Designing a minibinder for SoxZ

The target is SoxZ, a thiosulfate oxidation carrier complex protein from Pseudomonadota.

Target sequence: MARPTRILVPKTAKKGEVIEIKTIINHHMETGFRRDDVGRVIPRDIITRFRCTFGGEVVFAMELFTGIAANPFIAFTTVATESGELAFEWEDQNGEVTRATATISVA

Starting binder sequence: GDPVRLRLPGGDGVILRVLNARKDADEREPAGLRFSFRHDGDLYEVALLLRFDDDDELYIAEIVVEVNGREVYRAVDVRFGQELLQ

The two are predicted to dock like this:
Amino acid sequence: MARPTRILVPKTAKKGEVIEIKTIINHHMETGFRRDDVGRVIPRDIITRFRCTFGGEVVFAMELFTGIAANPFIAFTTVATESGELAFEWEDQNGEVTRATATISVA
Amino acid sequence: GDPVRLRLPGGDGVILRVLNARKDADEREPAGLRFSFRHDGDLYEVALLLRFDDDDELYIAEIVVEVNGREVYRAVDVRFGQELLQ
Repeated sequence: MARPTRILVPKTAKKGEVIEIKTIINHHMETGFRRDDVGRVIPRDIITRFRCTFGGEVVFAMELFTGIAANPFIAFTTVATESGELAFEWEDQNGEVTRATATISVA
Repeated sequence: GDPVRLRLPGGDGVILRVLNARKDADEREPAGLRFSFRHDGDLYEVALLLRFDDDDELYIAEIVVEVNGREVYRAVDVRFGQELLQ
């Protein structure tokens, strides 16, 4: 099942401008520490890795852990250098990857 | 949530906000948080060891920063919102 994402990237920037990129992925982030009504452990199911690339180069990467609540929100800054496509990947503990992209024009 | 703030050469700094962290009472040891980014062609890699204090407040038990594979900064017992890497 697809995991919906939302990405906010400025559509345009000046070369050298610091821009903020905001991301969210729809994911319940089950810790593996909770128990159901009959005392069984609810299995862990979390996003473990996030990556943003531009032209094949990693701009920002992050490892996530069980302390991150549902629908992880990751915001970071980078310097705008040139126009192109930002690529985003979220990977869960089973190696399943959700991908998204956004475009920026840099003058 | 309070940001991690790094002051970088030639810039205002890099801000990471992780807005939705929670304590799990059954967690024996929180996992490390790691992130990386590029600044002026240099690769910055940041590793945080997160813990909860006696009042259940999250803090940075240890932070290590590497630039291009070389350690340039290390601190212990840091609170969120504090400016680092000066």

Every structure and binding outcome here comes from computation, not from experimental measurement.

1. What does Phe35Leu + Phe37Met do to the starting binder? Predicted binding is weaker, so the start remains the running best. Both positions lie in the binder's third strand, where Phe35 rests against the target's Phe60 and Met62, and Phe37 grazes its Val59 and Phe60. The mutant cannot be placed reliably on the target. Both replacements are still hydrophobic, which suggests that aromatic size or shape matters at one position or both.

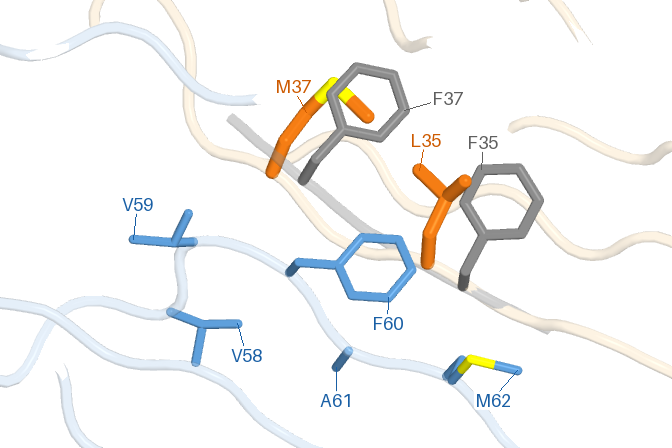
Phe35Leu + Phe37Met near target Val59, Phe60 and Met62, with old side chains in gray, new ones in orange and target residues in blue. These views use one predicted model apiece and draw its polar contacts as dashes; the description keeps to bonds found in a majority of the models.

2. How does Arg22Met + Ser36Met fare? Predicted binding is about the same, and the mutations are not kept. In the binder's loop, Arg22 hydrogen-bonds to the target backbone at Met29, Gly67 and Ile68, whereas Met22 only brushes Gly67. Nearby binder Asn20 loses contacts too. On the third strand, Met36 keeps the backbone bond to target Ala61 and adds packing against Val58 and Ala61, so a gain there may offset the losses in the loop.

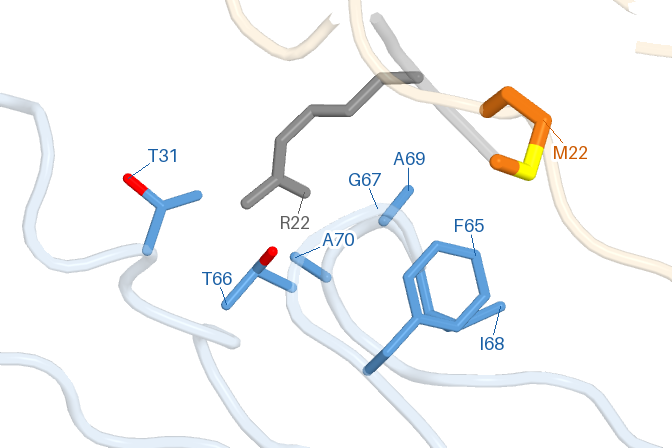
Arg22Met beside target Thr31 and the loop from Phe65 to Ala70.

3. Does Arg38Lys, in the third strand, make a difference? By the model, this design is about as likely to bind as the start, which stays in place. Arg38 forms a salt bridge with target Glu57, which the shorter lysine hardly reaches. Binder Ile15 and Arg22 pick up contacts elsewhere, so either the bridge contributes little or those gains compensate for it.

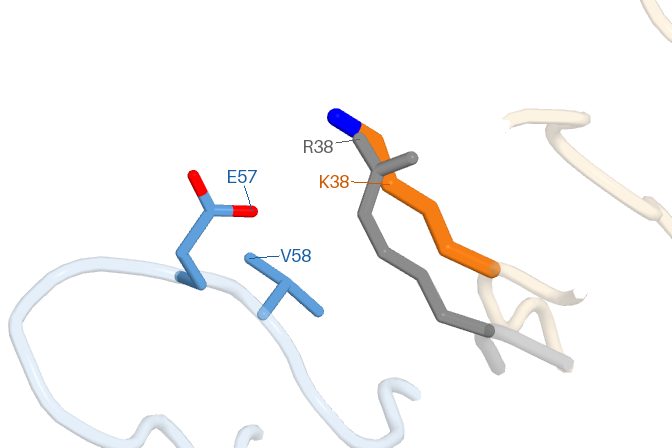
Arg38Lys with target Glu57 and Val58.

4. What happens with Arg22Tyr + Asp26Pro in the loop? Predicted binding hardly moves, and the start is still the running best. Tyr22 trades arginine's hydrogen bonds for packing against target Phe65 and Gly67, while Pro26 has less contact with target Phe33 than Asp26 does. Binder Glu29 now leans on Phe33, among other gains, but binder Leu16 and Asn20 lose contacts. The exchange appears roughly even.

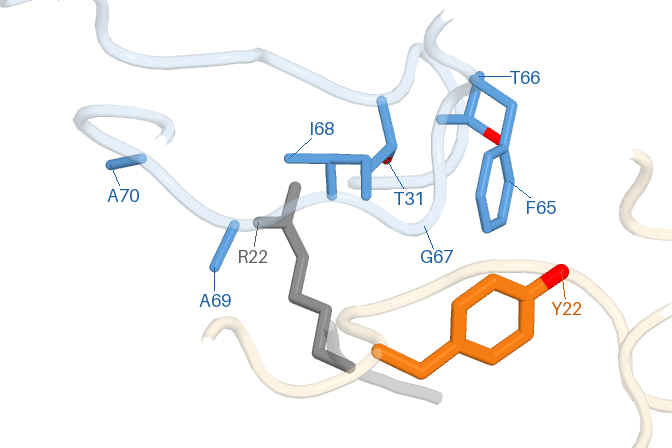
Arg22Tyr near target Thr31, Phe65, Gly67 and Ala69.

5. What is the effect of Phe37Leu alone? The model makes this design less likely to bind, so it is dropped. Binder Phe37 only skims target Val59 and Phe60, yet with leucine there is no dependable bound structure. Such light contacts do not explain the result. The ring may help support the binder's own fold or the position of its third strand.

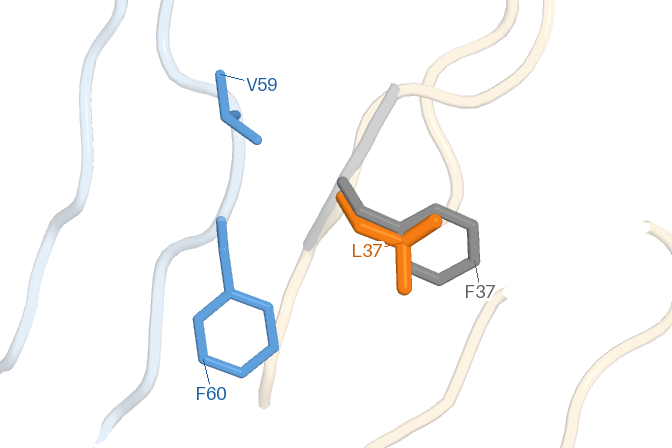
Phe37Leu next to target Val59 and Phe60.

6. Where does Glu27Met + Phe35Val lead? It gives weaker predicted binding, and the start stands. In the loop, binder Glu27 lies against target Phe33 and hydrogen-bonds to Thr66, a bond that methionine's side chain is poorly suited to make. Valine is likewise small for the surface that binder Phe35 covers on target Phe60 and Met62. The mutant's placement is uncertain, and either mutation could be responsible, although the result echoes the loss of Phe35 in design 1.

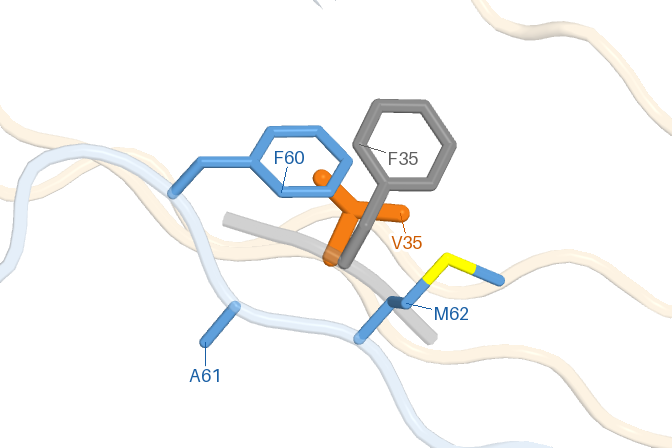
Phe35Val with target Phe60, Ala61 and Met62.

7. How does the binder respond to Leu19Pro, just after its second strand? Predicted binding is much stronger, and this becomes the running best. Leu19 lies against target Phe73, whereas Pro19 nestles among the target's Met62, Ile68, Pro72 and Ile74. Binder Ile15 also gains backbone hydrogen bonding with target Thr77, though binder Asn20 loses some contacts. Proline's compact ring plausibly suits this hydrophobic patch, and its rigidity may help align the preceding strand with the target's.

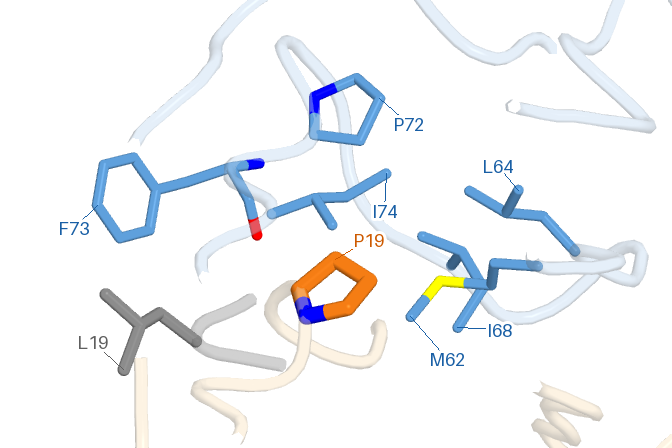
Leu19Pro among target Met62, Ile68, Pro72, Phe73 and Ile74.

8. With Pro19 in place, what does Ile15Leu + Arg22Leu do? This design is far less likely to bind, by the model, and is discarded. In the running best, second-strand Ile15 pairs with the backbone of target Thr77, while Arg22 fits against the target's Thr31, Gly67, Ile68 and Ala69. No trustworthy complex emerges for the mutant. Leucine favors strands less than isoleucine and lacks arginine's reach and polarity, so either change could matter.

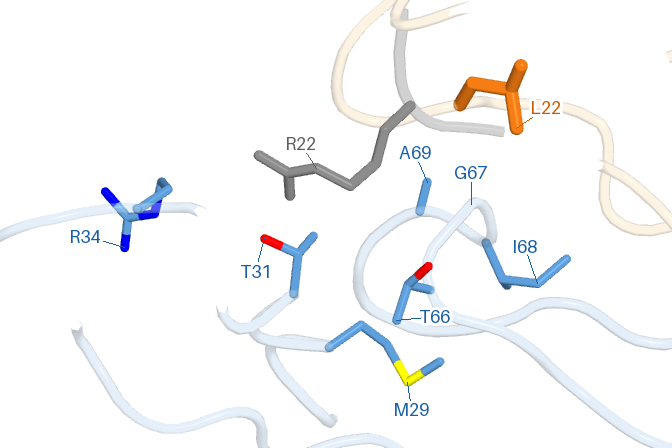
Arg22Leu near target Met29, Thr31 and Thr66 through Ala69.

9. What comes of Asn20Asp + Gly32Ile? Predicted binding strengthens greatly, and both mutations join Pro19 in the running best. In the loop, Asp20 keeps the backbone bond to target Ala69. In the third strand, Ile32 lightly touches target Glu63 and Phe65, without glycine's backbone bond to Phe65. These local contacts do not explain the gain. Binder Pro19 adds packing against target Phe73, and Arg22 adds bonds to the target backbone at Thr66 and Ile68, so the pair may work by settling the loop.

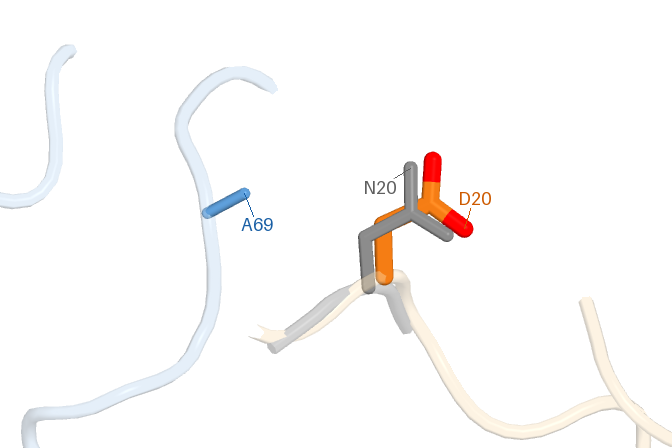
Asn20Asp beside target Ala69.

10. How does Leu33Trp play out in the third strand? The result is much weaker predicted binding, so Leu33 stays. Leucine sits against target Met62 and Phe65, and tryptophan retains both while also reaching Ile68. Binder Arg22 shifts its contacts as well. Touching more of the target is no guarantee of a better fit, and the bulky ring may strain a site that leucine already fills well.

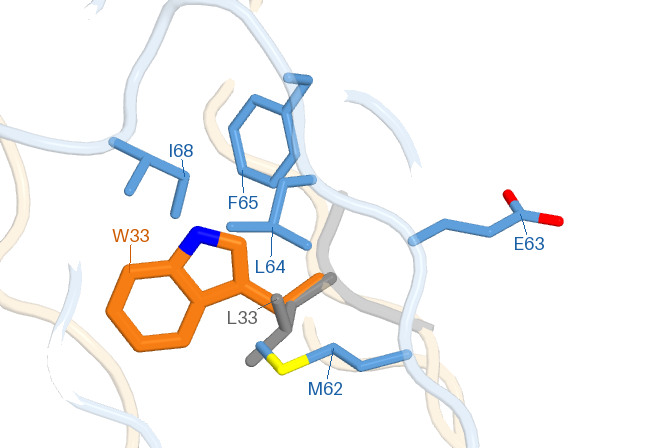
Leu33Trp with target Met62, Phe65 and Ile68.

11. What about Ile32Glu, one position earlier? By the model, the design is less likely to bind, and Ile32 is retained. Glutamate keeps the faint contact with target Phe65 but loses the one with Glu63. A negative charge near that acidic target residue may be unfavorable. Isoleucine also favors a strand more than glutamate or glycine does, which would fit design 9 as well.

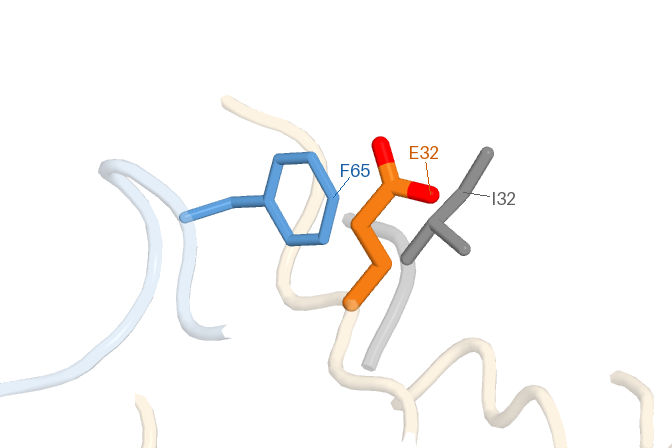
Ile32Glu next to target Phe65.

12. Does Asp12Asn, in the second strand, change anything? Predicted binding is essentially unchanged, and the mutation is not carried forward. Asp12 grazes target Val79, while the neutral Asn12 rests against target Val18. Binder Phe37 also settles onto target Phe60. Neither the charge at position 12 nor this added packing seems to count for much.

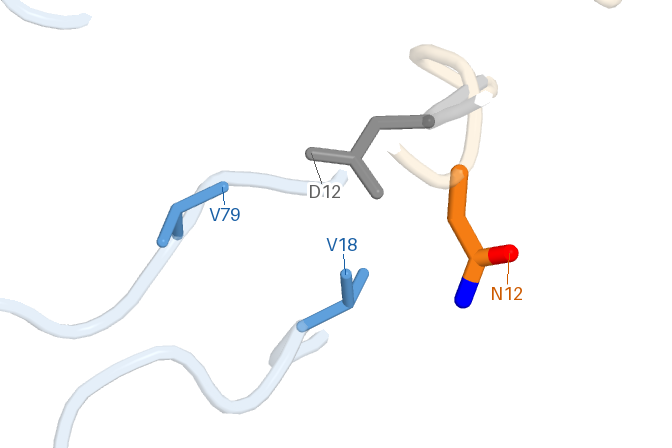
Asp12Asn with target Val18 and Val79.

13. What follows from Arg22Tyr + Arg34Asn? Predicted binding is far weaker, leaving design 9 as the running best. There, binder Arg22 hydrogen-bonds to the target backbone at Met29 and Thr66 through Ile68, and third-strand Arg34 forms a salt bridge and a backbone bond with target Glu63. The mutant has no reliable placement. Tyr22 is tolerated in design 4, which casts suspicion on losing the salt bridge, but the binder has changed since then and neither mutation is tested alone.

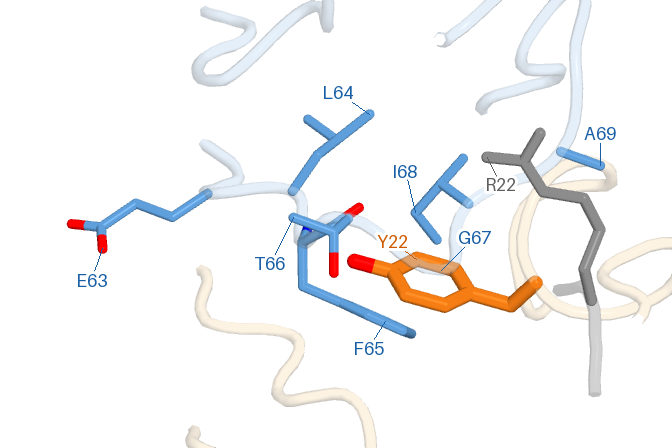
Arg22Tyr, with the variant laid onto the earlier design's pose, near target Glu63 through Ala69.

14. How does Gly13Ile + Ala21Val compare? It is more likely to bind, by the model, and becomes the running best. Second-strand Ile13 brushes target Val18 as well as Thr77, which glycine already skims. In the loop, Val21 lightly touches target Phe65, Gly67 and Ile68, much as alanine does. Firmer packing appears elsewhere, with binder Arg22, Ala25 and Phe37 meeting target Thr31, Gly67 and Phe60, respectively. One or both branched side chains may help by steadying the binder's shape.

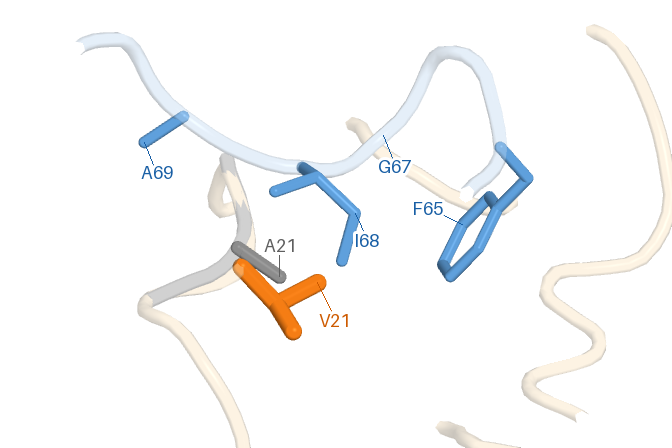
Ala21Val near target Phe65, Gly67, Ile68 and Ala69.

15. What does Asp26Val do in the loop? Predicted binding stays about level, so design 14 remains the running best. Asp26 has no lasting contact with the target, and Val26 only just reaches target Phe65. Binder Val21 gains packing, Ala25 switches partners and Phe37 loses packing. Position 26 seems peripheral, in keeping with design 4.

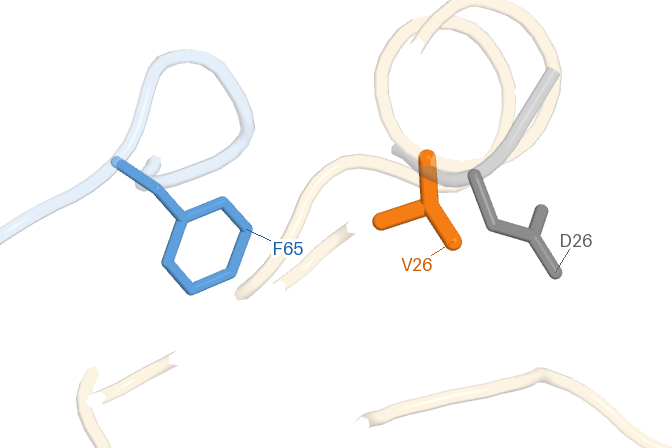
Asp26Val beside target Phe65.

16. How does the loop pair Pro19His + Arg22Asn fare? The model finds this design much less likely to bind, and it is set aside. His19 packs against target Phe73 and bonds to its backbone, but gives up proline's contacts with target Met62 and Ile68. Asn22 keeps the backbone bond to target Gly67 while losing arginine's bond to Met29 and its packing against Thr31, Gly67 and Ala69. Leaving the hydrophobic patch, shortening the reach at position 22, or both could explain the drop.

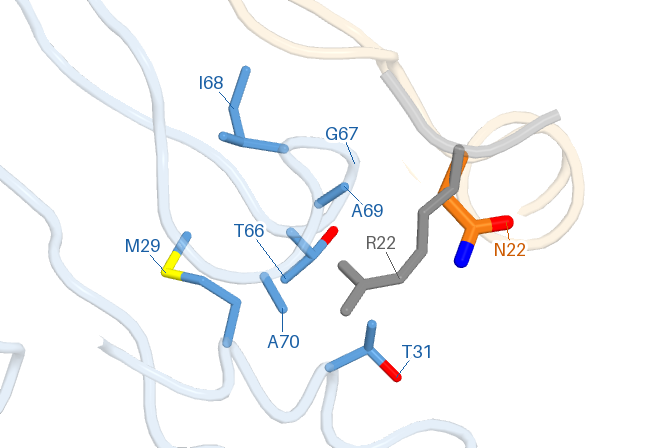
Arg22Asn near target Met29, Thr31 and Thr66 through Ala70.

The best overall is design 14, which carries Gly13Ile + Leu19Pro + Asn20Asp + Ala21Val + Gly32Ile and has much stronger predicted binding than the start.

Final binder sequence: GDPVRLRLPGGDIVILRVPDVRKDADEREPAILRFSFRHDGDLYEVALLLRFDDDDELYIAEIVVEVNGREVYRAVDVRFGQELLQ

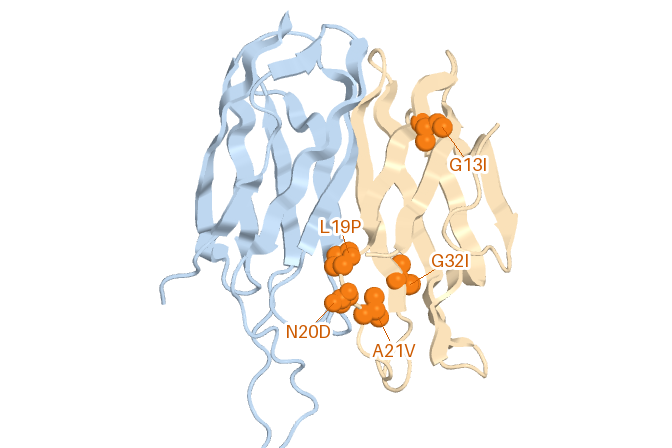
The whole final complex, with the target in pale blue, the binder in pale orange and side chains that differ from the start as orange spheres.

Against SoxZ, the predictions favor backbone pairing around a hydrophobic center. Binder Ile15 and Arg17 pair with target Thr77 and Ala75, while binder Arg34 and Ser36 pair with target Glu63 and Ala61. The binder's Leu16, Pro19, Ala31, Leu33, Phe35, Phe37 and Leu50 cover the target's Phe60, Met62, Phe65 and Ile68. Around that center, binder Arg17 forms a salt bridge with target Glu20, and binder Asp20, Arg22 and Glu29 hydrogen-bond to the target's loops.

The clearest predicted preferences come from single mutations in the binder: proline over leucine at 19, isoleucine over glutamate at 32, leucine over tryptophan at 33 and phenylalanine over leucine at 37. Paired mutations give less certain support for an aromatic ring at 35, arginines at 22 and 34, aspartate at 20 and branched hydrophobic residues at 13 and 21. Positions 12, 26, 36 and 38 appear to tolerate the changes tried. The predictions argue against shrinking the third strand's phenylalanines, adding bulk at 33, placing an acid at 32 or replacing Arg22 once Pro19 is present.